The target was the thiamine biosynthesis protein ThiS from Bacillales.

Target sequence: MQVLINGVTMTIPIDTNTVVQLLEHLKLNKELAIVEVNQVILQPEERDNTPIKEQDKIEIVQFVGGG

Starting antibody Fv, numbered sequentially along each of its heavy (HC) and light (LC) chains: VH: QVQLVQSGAEVKKPGSSVKVSCKASGGTSKHFVVSWVRQAPGQGLEYLGYIVPRYDIARYNQKFKGRVTITADKSTSTAYMELSSLRSEDTAVYYCARTDTDVITGSVSDYWGQGTMVTVSS VL: DVVMTQSPLSLPVTLGQPASISCRSSQSLDDEKKPSILYWFQQRPGQSPRRLIYKISIRDSGVPDRFSGSGSGTDFTLKISRVEAEDVGVYYCMQENIDSGTFGQGTKLEIK

The predicted pose of the binder on its target:
């Protein structure tokens, strides 16, 4: 399955069905991330129920200390 | 490669405000966080807060009781930190720092400004 | 507020020997409701700080592999397997959660 993440096309596993699963696949810290799917910023509680589909446009910002 | 250049040193009187700028050059990412940290002479590091310029989301260390404001101007690639009601203990070098995460490789890059000395004296 | 306490505050080390810096938090960083991320920073004399490690043990890009971090709960350690002259400086641990960030007081590493 191909999606657009931060402007770059990525191939992700076909069983990556939700935003939480995507963050786990990318090994990102979900507690300190902001996720936007198709121009909609998700609340943390929405991530388990937000499906990911082919060609979704996803923007991710992760907090890492000192920046 | 991102470079951060901060505004020049400032001398301020107690009770006034200071606004330090942090201009980024280079880099193509729009998915980053800018933090502000200070260091009083001979002392350790102290966290002030951060901003996520893409979403204009800022958070602040509660220690400063609303005296700190962090903003960004995306059109000029510049972040700002303003500290009001200055006191002598606010004398410090103020640093901006930026973190870029490459979500494809998982690499994390850390960039720091050169520091801005702010001296508060009567 | 999470208080971070470092030891030792001063660490003289013979060139080429290992160094170990301890950091302890006033409360567990593994809290499921408000987890904290642990970082290590280096500040060489006269320079801006530099992040070395995030998430306890993950090195930032360009950080030599002689630096390693470990720990959990309230106890964390930065190790330098073989100290080089360029490693002189002050080392800080830091925790960050959604509400705040706090630094340890710093450990000054010197070559004796």

All structures and binding effects were computed, not measured.

## Design 1: HC F32L

With HC F32L in place, the binder was predicted to match the starting design, which remained the current lead. Both side chains only grazed target V61, suggesting that the ring contributed little to the interface.

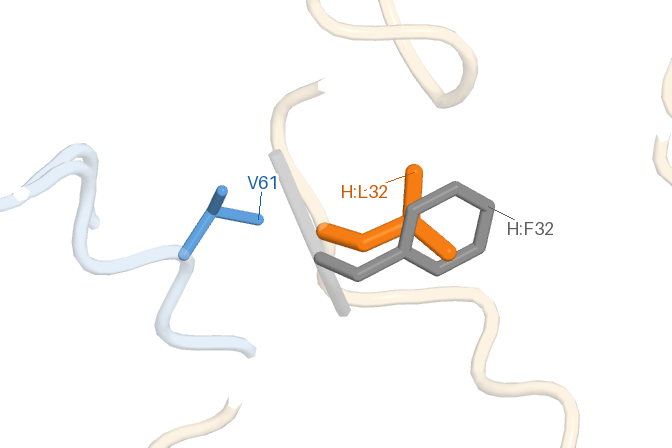
HC F32L and target V61, with the old side chain gray, the new one orange and the target blue. These views use one predicted model apiece and draw its polar contacts as dashes; only those that persist from model to model count as bonds in the text.

## Design 2: HC R54N + LC N97M

The HC R54N + LC N97M variant was predicted to bind less tightly than the current lead. HC R54 had formed salt bridges with target E36 and E59; the shorter, neutral asparagine kept neither, and the pose shifted. LC position 97 made no lasting contact either way, so the lost charge pairing was a plausible cause, though not an isolated one.

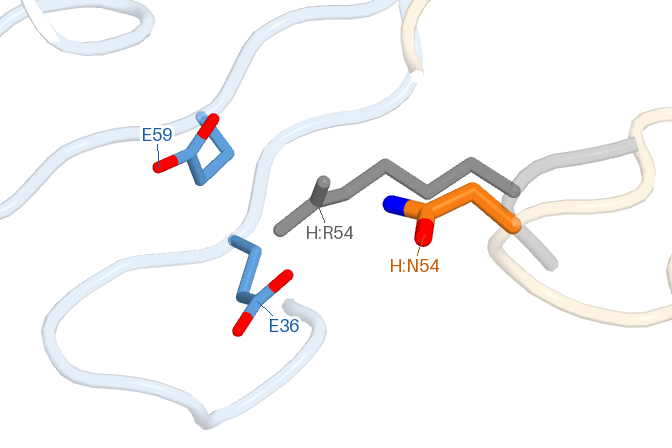
HC R54N with target E36 and E59.

## Design 3: HC V33Q

For HC V33Q, modelled binding was on par with that of the current lead. Glutamine lay against target F63 as valine had. The pose shifted, moving HC V103 from target I5 and N6 to L28 and I60, without apparent benefit.

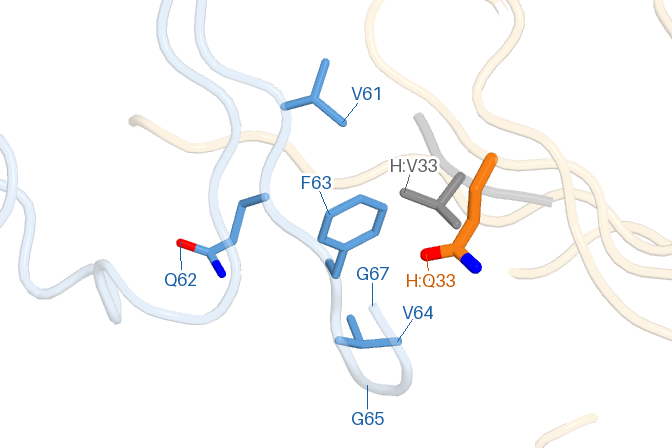
HC V33Q with target V61 through G65 and G67.

## Design 4: HC I57Y

With HC I57Y, the binder was expected to perform about as well as the current lead. Tyrosine packed against target I34, which isoleucine had only brushed, but HC V108 lost contact with target V64, possibly offsetting the gain.

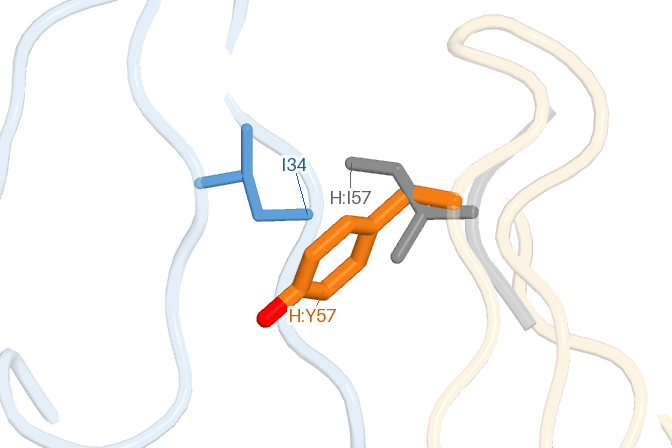
HC I57Y with target I34.

## Design 5: HC R98F

The HC R98F variant was predicted to bind about as tightly as the current lead. Neither residue engaged the target consistently, which may explain why removing a charge mattered so little.

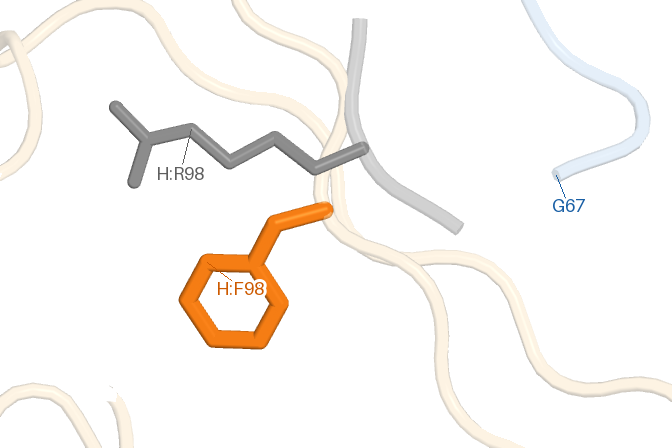
HC R98F with target G67.

## Design 6: HC V33Y

For HC V33Y, computed binding was stronger than that of the current lead, and the mutation was carried forward. Tyrosine kept the contact with target F63 and hydrogen-bonded to the target V64 backbone, taking over from HC T99 as the pose shifted. HC Y50 also reached target G67. A ring tipped with a hydroxyl seemed well suited to an aromatic neighbour beside exposed backbone.

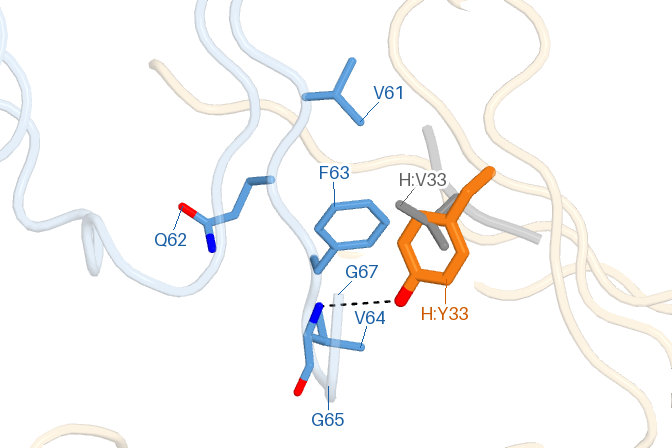
HC V33Y with target V61 through G65 and G67.

## Design 7: HC R59V + LC P35V

With HC R59V + LC P35V in place, the binder was predicted to underperform the current lead. HC position 59 lost a marginal contact with target G67, while LC position 35 traded target N29 for E31 and kept L32. Packing elsewhere on target G66 and G67 also disappeared. A looser hold on this tail may have been responsible, but neither mutation was tested alone.

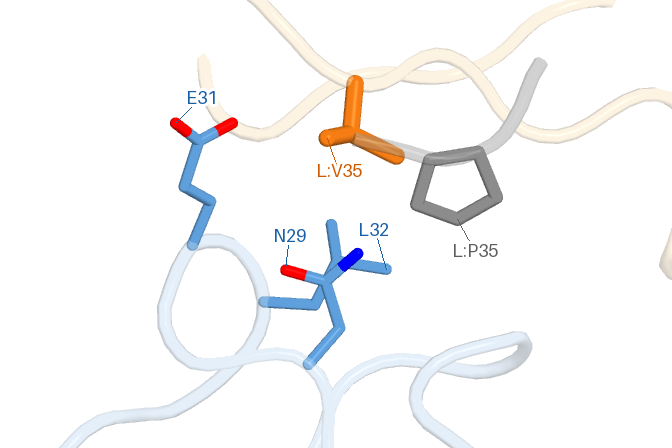
LC P35V with target N29, E31 and L32, the old binder overlaid on the new pose.

## Design 8: LC E96L

The LC E96L variant was predicted to bind far less tightly than the current lead. Glutamate had rested against target G66 and hydrogen-bonded to its backbone, which a leucine side chain cannot do. The bonds from HC Y33 to target V64 and LC Y39 to target G65 vanished too, suggesting that LC E96 anchored a polar network around the tail.

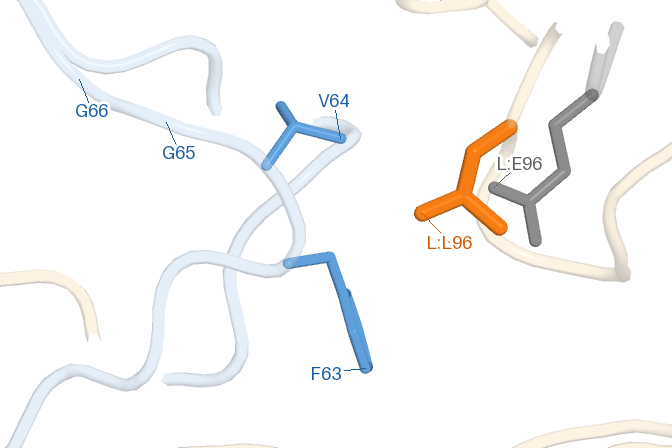
LC E96L with target F63 through G66.

## Design 9: HC V103I

For HC V103I, modelled binding was weaker than that of the current lead. Isoleucine retained target L28 and I60 and added N6, but other binder residues lost packing on target G65, G66 and G67. The extra bulk may have disturbed the fit at the tail.

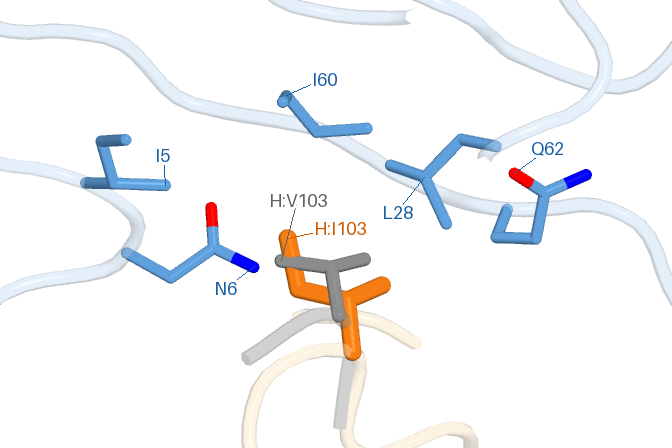
HC V103I with target I5, N6, L28, I60 and Q62.

## Design 10: HC Y55F

With HC Y55F in place, the binder was predicted to outperform the current lead, and it took over that role. Removing the hydroxyl cost a hydrogen bond to target E36, but the ring kept target I34, E36 and I41 and extended to E59 and V61. HC R54 also lost its salt bridge to target E36. Broad nonpolar packing appeared to be worth more here than those polar contacts.

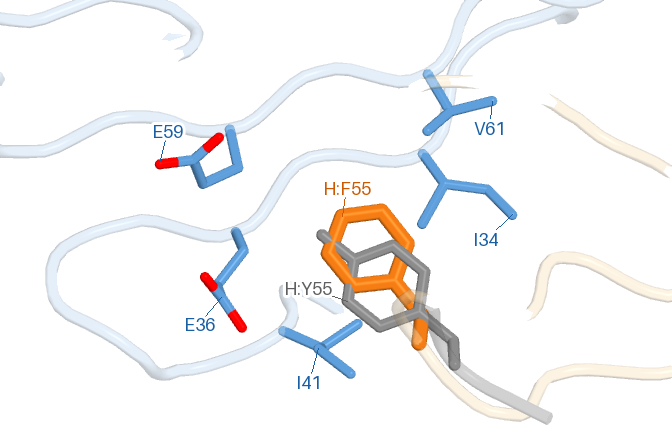
HC Y55F with target I34, E36, I41, E59 and V61.

## Design 11: HC A97R + LC P35Q

The HC A97R + LC P35Q variant was predicted to bind much less tightly than the current lead. LC position 35 exchanged packing against target L32 for a hydrogen bond to N29. The pose shifted, and HC Y33 lost its bond to target V64. HC position 97 had no persistent target contact before or after, so any effect of the arginine was presumably indirect and could not be separated from the glutamine's.

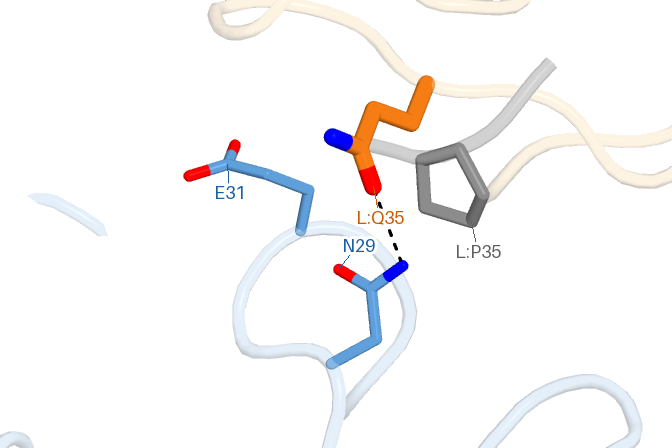
LC P35Q with target N29 and E31, the old binder overlaid on the new pose.

## Design 12: HC F55N + LC I37F

For HC F55N + LC I37F, computed binding was far weaker than that of the current lead. HC N55 hydrogen-bonded to target E36 but no longer covered E59 or V61, while LC F37 firmed up a faint contact with target L32. This was consistent with a need for the ring at HC 55, although the LC mutation may also have hurt.

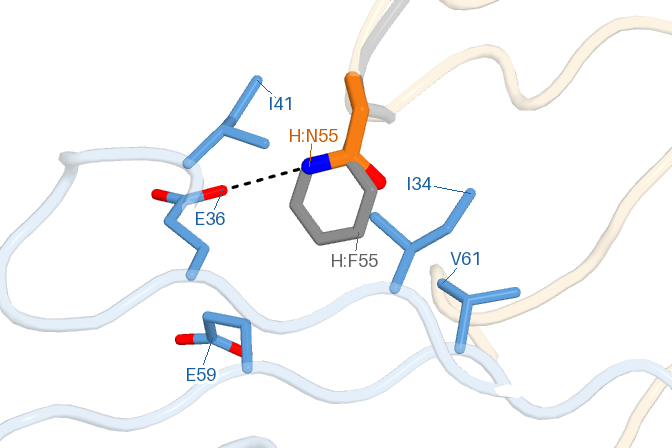
HC F55N with target I34, E36, I41, E59 and V61.

## Design 13: HC Y33W + LC Y39R

With HC Y33W + LC Y39R, the binder was expected to fall short of the current lead. Tryptophan spread across target Q62 through G66, and arginine lay against target G65, but both tyrosines' hydrogen bonds to the target backbone were gone. Wider coverage apparently did not compensate, though each mutation's share was unresolved.

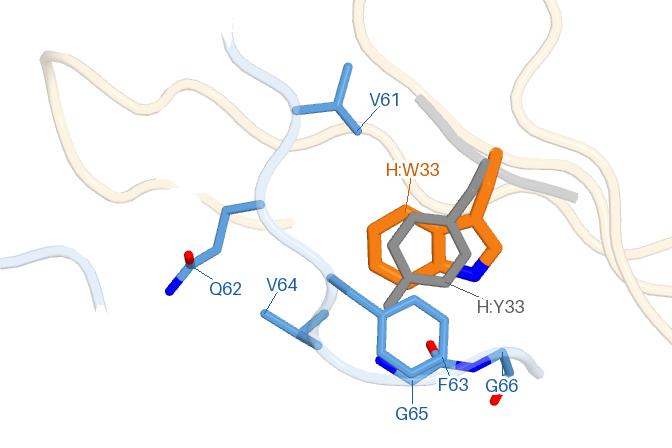
HC Y33W with target V61 through G66.

## Design 14: LC K33D

The LC K33D variant was predicted to bind less tightly than the current lead. Lysine had packed against target E31, whereas aspartate hardly reached it, plausibly because like charges repel. The pose also moved, and HC Y33 lost its bond to target V64.

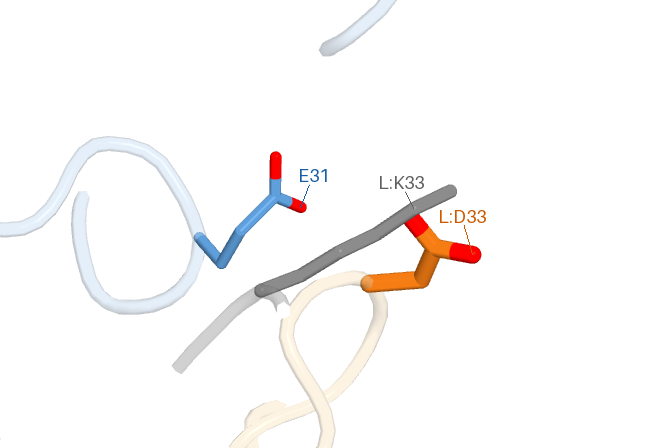
LC K33D with target E31.

## Design 15: HC Y33E

For HC Y33E, modelled binding was weaker than that of the current lead. Glutamate still touched target F63 but lacked the ring and the hydrogen bond to the target V64 backbone. Polar contacts gained elsewhere did not seem to make up the difference.

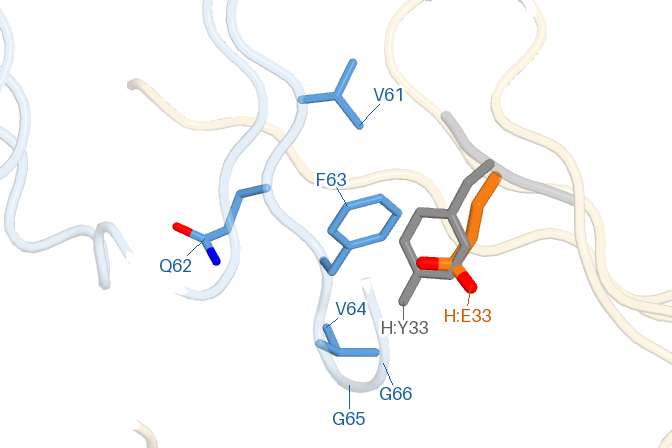
HC Y33E with target V61 through G66.

## Design 16: HC R54I + LC K55H

With HC R54I + LC K55H in place, the binder was predicted to outperform the current lead, and both mutations were kept. LC K55 had only skimmed target L32, whereas histidine packed against target V64 and hydrogen-bonded to its backbone. HC I54 gave up the salt bridge to target E59. The added grip on the tail may have outweighed that loss, but neither mutation could be credited alone.

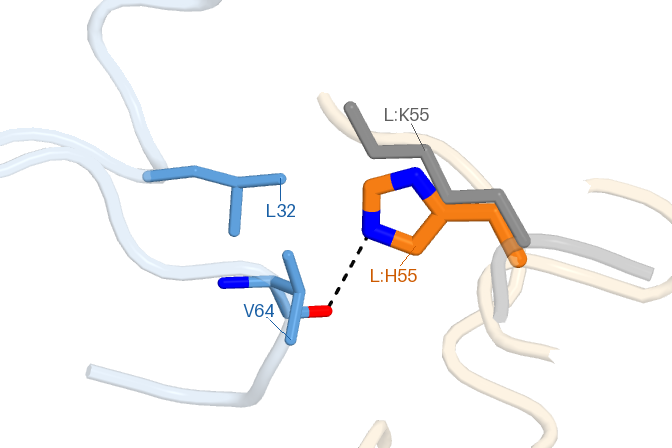
LC K55H with target L32 and V64.

## The final lead

Design 16 was the best overall, with predicted binding far stronger than that of the start. It carried HC V33Y + HC R54I + HC Y55F + LC K55H, and its interface was modelled with confidence.

Final sequence: VH: QVQLVQSGAEVKKPGSSVKVSCKASGGTSKHFYVSWVRQAPGQGLEYLGYIVPIFDIARYNQKFKGRVTITADKSTSTAYMELSSLRSEDTAVYYCARTDTDVITGSVSDYWGQGTMVTVSS VL: DVVMTQSPLSLPVTLGQPASISCRSSQSLDDEKKPSILYWFQQRPGQSPRRLIYHISIRDSGVPDRFSGSGSGTDFTLKISRVEAEDVGVYYCMQENIDSGTFGQGTKLEIK

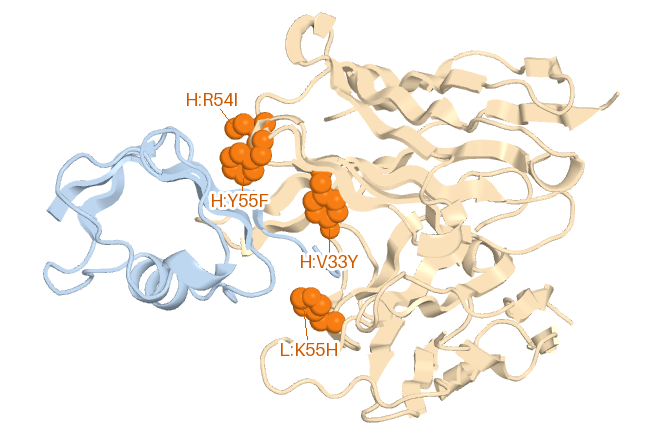
The final complex, with the target pale blue, the binder pale orange and side chains that differ from the start as orange spheres.

## What the predictions favored

The predictions favored side chains that hydrogen-bonded to the backbone of the target's C-terminal tail, whose glycines offer little else to grip. HC Y33 and LC H55 held target V64, LC Y39 held target G65, LC E96 held target G66, and HC Y50 held target G67. Tyrosine was the best residue tried at HC 33, where it also packed against target F63.

On the target's strands, they favored a nonpolar ring at HC 55 over target I34 and V61, and valine over isoleucine at HC 103. HC H31 bonded to target N6 and E59 but was never varied. Arginine at HC 54 was dispensable, at least when isoleucine replaced it alongside LC H55.

They argued against leucine at LC 96 and acidic residues at HC 33 or LC 33, and, less certainly because the mutations were paired, against replacing LC P35 or LC Y39. Above all, they disfavored gaining local contacts at the expense of the hold on the tail.